The target is a proteinase inhibitor I42 chagasin domain-containing protein from Eubacteriales, possibly just one domain of it.

Target sequence: MINYVFVNDLIEIQLEEPPNNRKWELDLPRGFQTIKGSYNPNGYTLIRKWVIQPLVPGEFTIYCYYRQLCCGNPIVETRAYRIIVQ

Starting nanobody (VHH) binder, numbered sequentially along the chain: QVQLVESGGGSVQPGESLRLSCQASGRAFSRYTMAWYRQAPGKQRELVARISTTGITFYGDSAWGRFTISRDNTRNTVYLQMTSLNVEDTAVYYCNGRDSLLVINRPREDYWGRGTQVTVSS

The structures and binding effects that follow, however plausible, are computed rather than measured.

## Variant 1

In the starting binder, CDR3 residue L102 rests against target N3, V5 and I11 and forms backbone hydrogen bonds with target L10 and E12. What is changing L to T at position 102 likely to do to binding?

Prediction: Likely diminish it. The variant cannot be placed reliably on the target. Threonine is shorter and more polar, so it probably fills this largely hydrophobic site poorly.

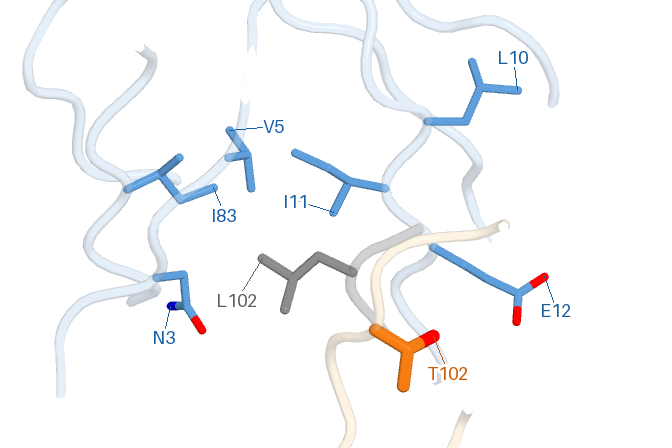
L to T at position 102 near target V5 and I11, with the old side chain gray, the new one orange and target residues blue. Throughout, dashed lines are the polar contacts of just the one model drawn; a bond that most other predictions lack is treated as absent in the text.

## Variant 2

Binder I104, in CDR3, touches target I11, I13 and Y81, and its backbone bonds to that of target E12. Predict the outcome of I to V at position 104 on complex formation.

Prediction: Complex formation is predicted to be disfavoured. Valine keeps the backbone bond and the contacts with I13 and Y81, while binder V103 gains target Q14. One carbon shorter, valine no longer reaches I11, which may account for the decline in this setting.

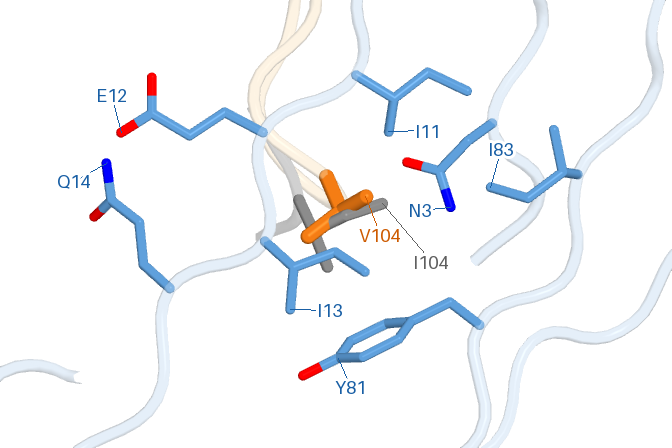
I to V at position 104, with target I11, I13 and Y81.

## Variant 3

The starting design still leads, with L102 against target N3, V5 and I11. Identify the impact of L to V at position 102 on binding strength.

Prediction: Modelled binding strength decreases sharply, and no dependable pose emerges. Valine is nonpolar, so hydrophobicity alone seems insufficient. Like threonine, it is short and branches beside the backbone, suggesting that leucine's reach and shape matter.

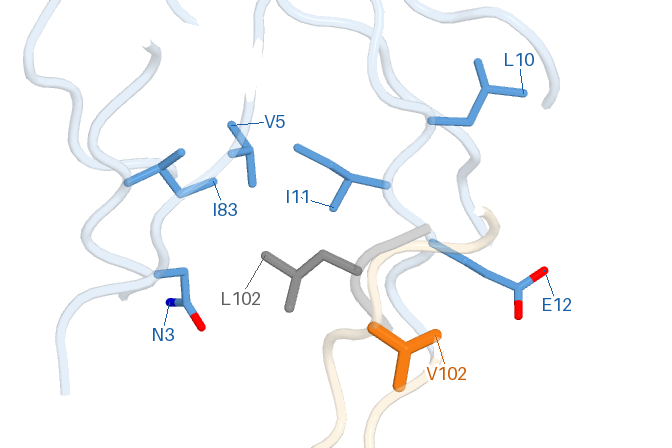
L to V at position 102, with target N3, V5 and I11.

## Variant 4

Binder D110, late in CDR3, has no lasting contact with the target. Is D to N at position 110 expected to be affinity-enhancing or affinity-reducing?

Prediction: Expected to be neither. Asparagine also stays clear of the target, though binder R98 picks up target F6. The negative charge here appears dispensable.

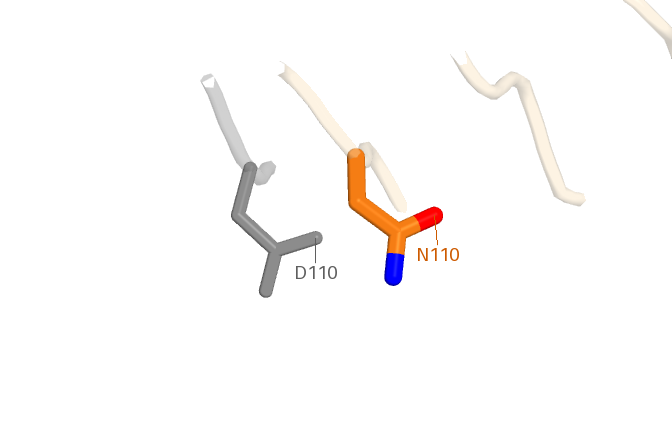
D to N at position 110, with no target residue close enough to show.

## Variant 5

Binder T53, in CDR2, makes no consistent target contact, while L101, in CDR3, lies against target L10. After T to D at position 53 and L to S at position 101, is the binder worse than the best design so far?

Prediction: Yes, it is predicted to bind worse, and its placement is uncertain. Serine may offer too little surface to cover L10, but its effect cannot be separated from that of the added charge at 53.

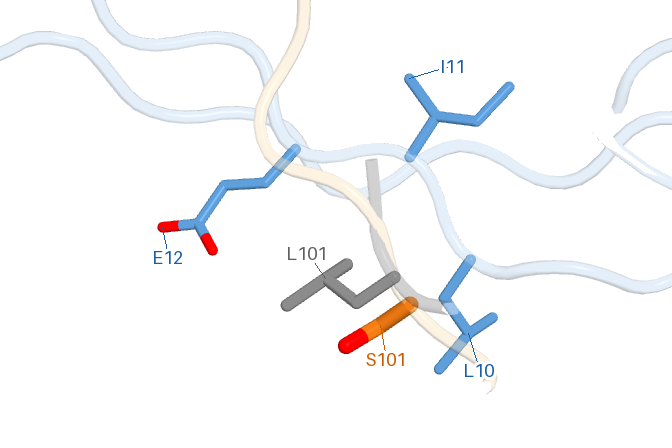
L to S at position 101, with target L10, I11 and E12.

## Variant 6

Binder L102 combines side-chain contacts to target N3, V5 and I11 with backbone bonds to target L10 and E12. What is L to Y at position 102 likely to do to binding?

Prediction: Likely weaken it. The binder adopts a different pose, with tyrosine against target E12 and Q14. It keeps the backbone bond to E12 and adds another hydrogen bond there, but abandons leucine's other partners. The ring is probably too bulky for the original site.

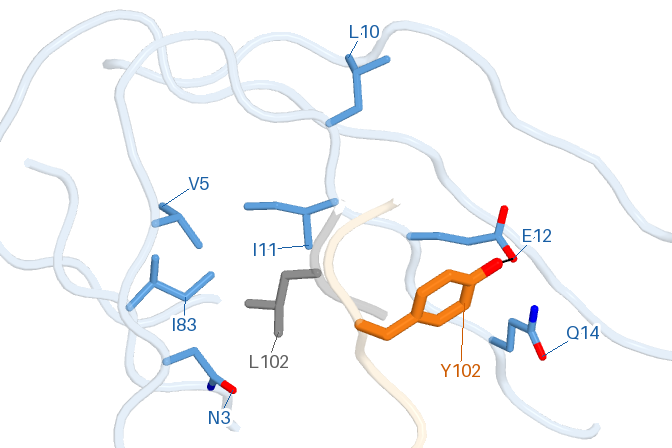
L to Y at position 102, with target V5, I11, E12 and Q14.

## Variant 7

Binder S100, in CDR3, only grazes target D9 and L10. Predict the outcome of S to D at position 100 on complex formation.

Prediction: Complex formation is predicted to be less favourable. Aspartate gains a backbone bond with L10, but the binder shifts and its T33 loses target F6. Repulsion from the similarly charged D9 is a plausible cause.

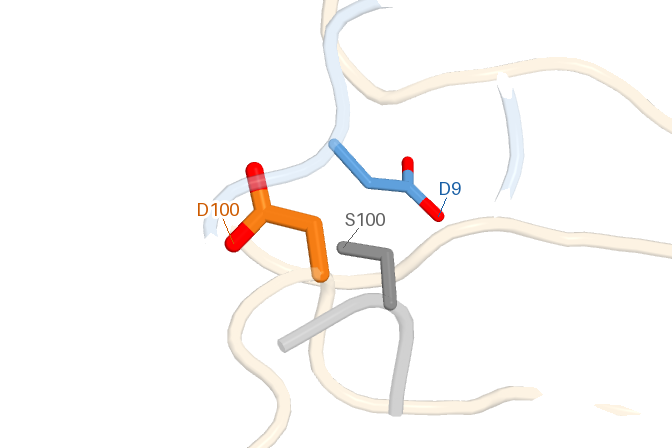
S to D at position 100, beside target D9.

## Variant 8

Binder I51, in CDR2, skims target F6, and V103, in CDR3, touches target E12. Identify the joint impact of I to Y at position 51 and V to F at position 103 on binding strength.

Prediction: Computed binding strength is essentially unaffected. Tyrosine has no stable target contact, and phenylalanine meets E12 as valine did. The rings seem to add nothing, although opposing effects could cancel.

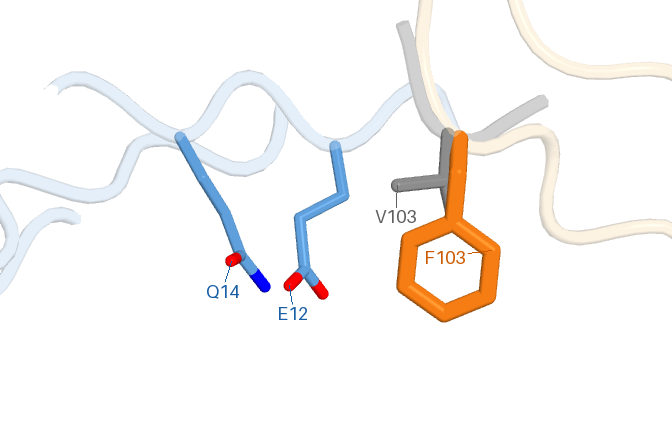
V to F at position 103, with target E12 and Q14.

## Variant 9

Binder V103 sets a small nonpolar side chain against the acidic target E12. Is V to K at position 103 expected to enhance or reduce affinity?

Prediction: Expected to enhance it, making this the best design so far. Lysine only brushes E12, so direct contact does not explain the gain. Its positive charge may complement the glutamate from a distance.

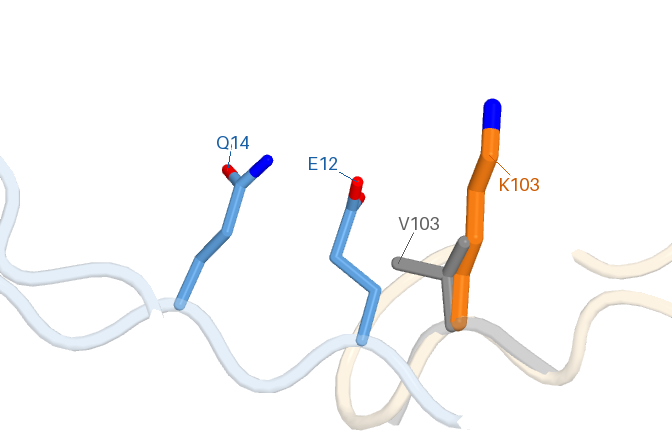
V to K at position 103, with target E12 and Q14.

## Variant 10

In the design carrying K103, binder L102 still meets target N3, V5 and I11, and R106, also in CDR3, hydrogen-bonds to target Q14. After L to I at position 102 and R to K at position 106, is the binder worse than the best design so far?

Prediction: Yes, its modelled binding is weaker. Isoleucine keeps the backbone bonds but, of those side-chain partners, only V5. Lysine leaves Q14 and skims target M1 and N3. As the pose shifts, binder I104 and N105 find new contacts, while R50 slips off target Y4, and S52 and I56 off target F6. Branching beside the backbone may again be unsuitable at 102, but either edit could be responsible.

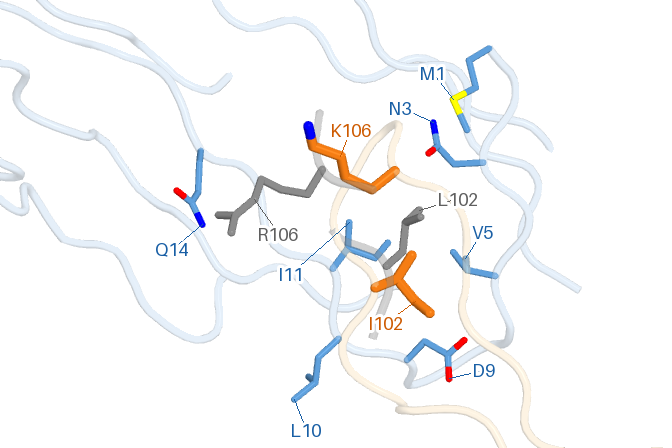
L to I at position 102 and R to K at position 106, with target M1, N3, V5 and Q14.

## Variant 11

With K103 beside it, binder I104 touches target I11, I13 and Y81 and bonds to the backbone of target E12. What is I to V at position 104 likely to do to binding now?

Prediction: Likely enhance it, and V104 joins K103 in the best design so far. Valine again gives up only I11, but this time binder N105 gains a hydrogen bond to the backbone of target Q14. The same edit fares worse in variant 2, so its value appears to depend on its neighbour. Alongside K103, the smaller side chain may let the loop settle closer.

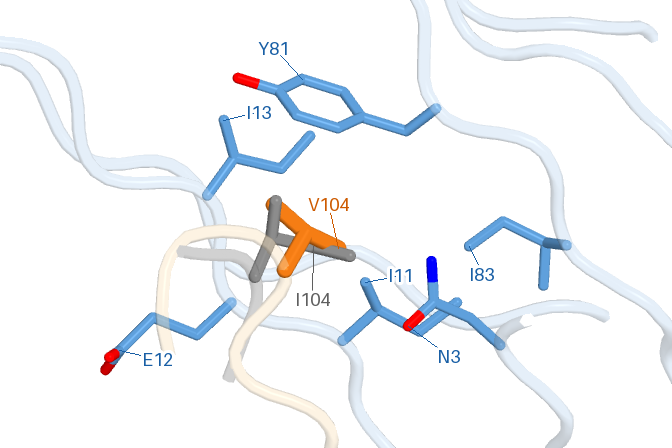
I to V at position 104, with target I11, E12, I13 and Y81.

## Variant 12

Binder R108, in CDR3, hydrogen-bonds to the backbone of target Y4. Predict the outcome of R to Y at position 108 on complex formation.

Prediction: Complex formation is predicted to be largely unchanged. Tyrosine merely grazes target M1. Binder R50 and R98 lose their existing hydrogen bonds to Y4, but R98 takes over the bond to its backbone. Binder N105 also settles against target Y81, and R106 bonds to target Q14. These exchanges may offset the losses.

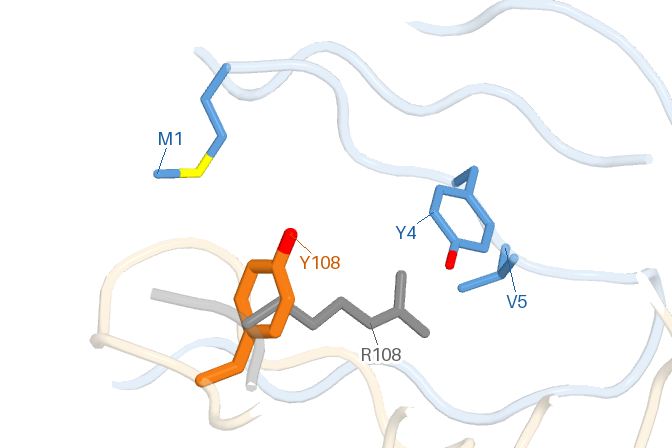
R to Y at position 108, with target M1, Y4 and V5.

## Variant 13

Binder T33, in CDR1, sits against the ring of target F6. Identify the impact of T to G at position 33 on binding strength.

Prediction: Binding strength is computed to decrease. Glycine has no side chain and makes no lasting target contact. It probably leaves a gap beside F6 and may also loosen the backbone.

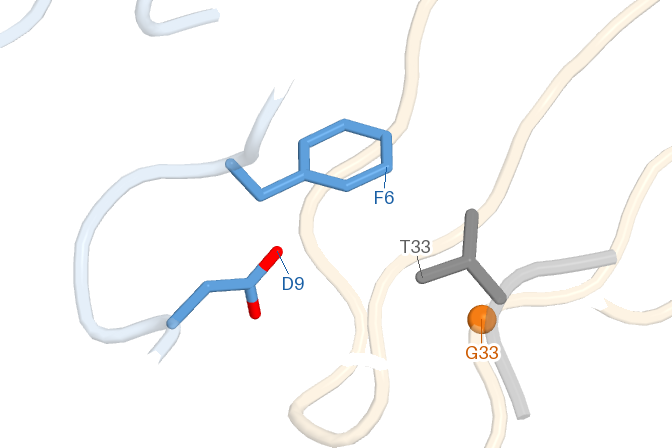
T to G at position 33, with target F6 and D9.

## Variant 14

In the best design so far, binder L101 contacts target L10 and I11. Is L to Y at position 101 expected to be affinity-enhancing or affinity-reducing?

Prediction: Expected to be enhancing, so Y101 is carried forward with K103 and V104. Tyrosine keeps L10 and exchanges I11 for target E12, which it both touches and hydrogen-bonds to. A ring tipped with a hydroxyl plausibly suits this pairing of a hydrophobic and an acidic residue.

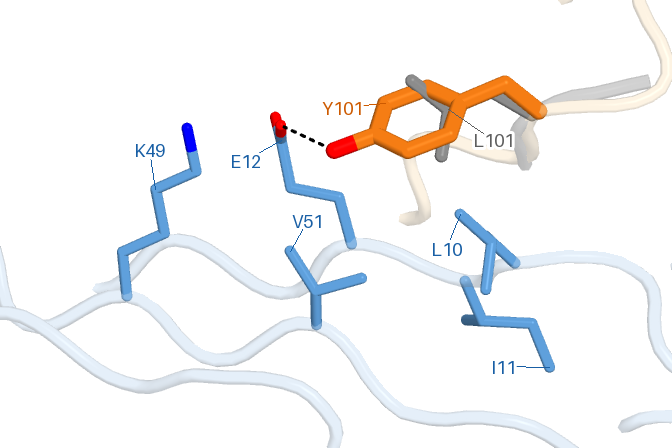
L to Y at position 101, with target L10, I11 and E12.

## Variant 15

Binder A28, in CDR1, has no regular target partner. After A to S at position 28, is the binder worse than the best design so far?

Prediction: No, it is predicted to bind about the same. Serine finds no partner either, presumably because it is too far from the target.

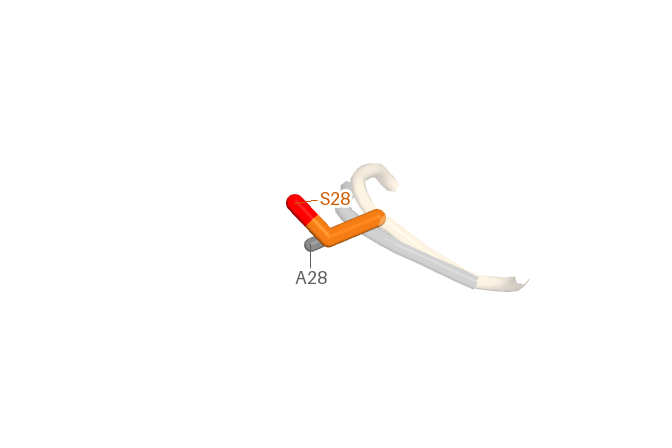
A to S at position 28, with no target residue near enough to draw.

## Variant 16

Binder F58, in CDR2, leans on target F6 and Q86. What is F to E at position 58 likely to do to binding?

Prediction: Likely very little, and F58 stays. Glutamate scarcely reaches either residue. Binder R50 and R98 also lose packing against target Y4, and R50 loses its hydrogen bond to Q86. The contacts do not explain why these losses are tolerated.

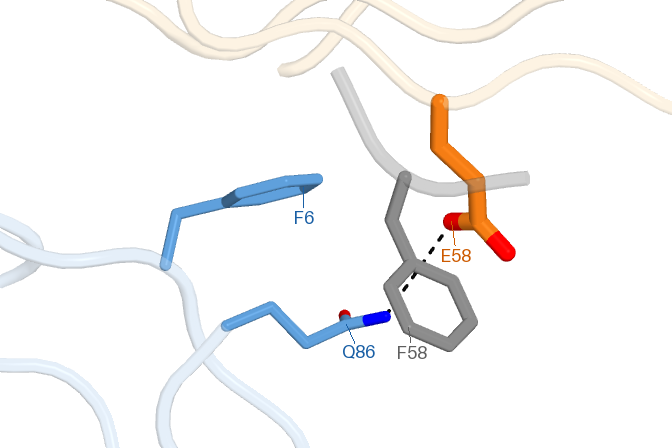
F to E at position 58, with target F6 and Q86.

## Variant 17

Binder I51 makes only glancing contact with target F6. Predict the outcome of I to W at position 51 on complex formation.

Prediction: Complex formation is predicted to be strongly disfavoured. Tryptophan has no sustained target contact, yet the pose moves. Binder R50 loses its packing on target Y4 and its bond to target Q86, and S52 loses F6, while R98, S100 and Y101 gain contacts. Position 51 usually points into a nanobody's core, so tryptophan may distort CDR2 in a way that the smaller tyrosine of variant 8 does not.

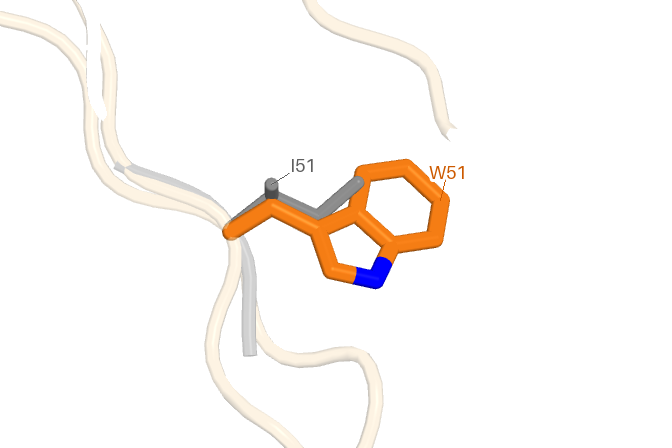
I to W at position 51, with the old binder laid onto the new pose and no target residue close enough to show.

## Variant 18

Binder N105, in CDR3, hydrogen-bonds to target Y81 and to the backbone of target Q14. Identify the impact of N to L at position 105 on binding strength.

Prediction: Modelled binding strength drops steeply. Leucine lies against Y81, but those bonds disappear. It resembles asparagine in size and lacks the amide, so the polar interactions are probably what matters.

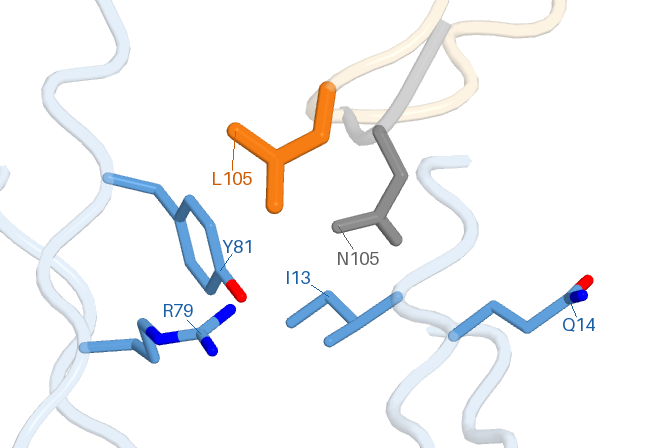
N to L at position 105, with target Q14 and Y81.

## Variant 19

Binder I56, in CDR2, touches target F6, and R108 bonds to the backbone of target Y4. Are I to L at position 56 and R to L at position 108 together expected to enhance or reduce affinity?

Prediction: Expected to enhance it, and both edits are kept. L56 remains against F6, while L108 gives up the bond and only brushes target I2 and N3. Leucine may fit F6 better, but the contacts show no clear cause, and neither edit can be credited alone.

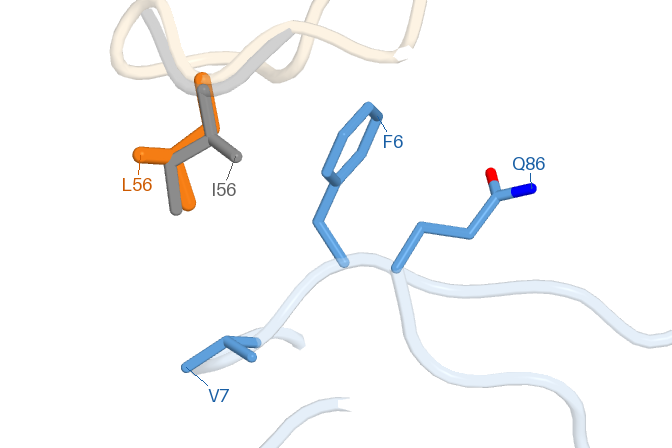
I to L at position 56, with target F6, V7 and Q86.

## The final design

Variant 19 is the best design overall, carrying L56, Y101, K103, V104 and L108. Its interface is modelled with confidence, and it is predicted to bind far better than the starting design.

Final sequence: QVQLVESGGGSVQPGESLRLSCQASGRAFSRYTMAWYRQAPGKQRELVARISTTGLTFYGDSAWGRFTISRDNTRNTVYLQMTSLNVEDTAVYYCNGRDSYLKVNRPLEDYWGRGTQVTVSS

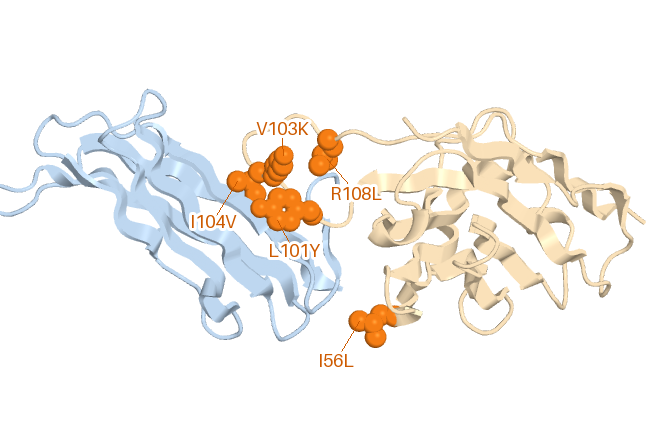
The final complex, with the target pale blue, the binder pale orange and side chains that differ from the start as orange spheres.

## What this target wants

The predictions favour a CDR3 that runs along target L10 to Q14, with binder positions 102 and 104 bonding backbone to backbone. Position 102 is best served by leucine, which meets target V5 and I11, and position 105 by asparagine, which bonds to target Q14 and Y81. Near target E12, tyrosine at 101 and lysine at 103 are preferred. Position 104 suits a compact hydrophobic residue against target I13 and Y81, with valine beating isoleucine only once K103 is present.

A second patch centres on target F6, surrounded by binder T33, R50, S52, L56 and F58. The models favour keeping a side chain at 33, while 58 tolerates glutamate. Binder positions 28, 108 and 110 also accept the changes tried.

The predictions argue against shorter or bulkier residues at binder position 102, aspartate at 100 beside target D9, glycine at 33, tryptophan at 51 and the loss of hydrogen bonding at 105.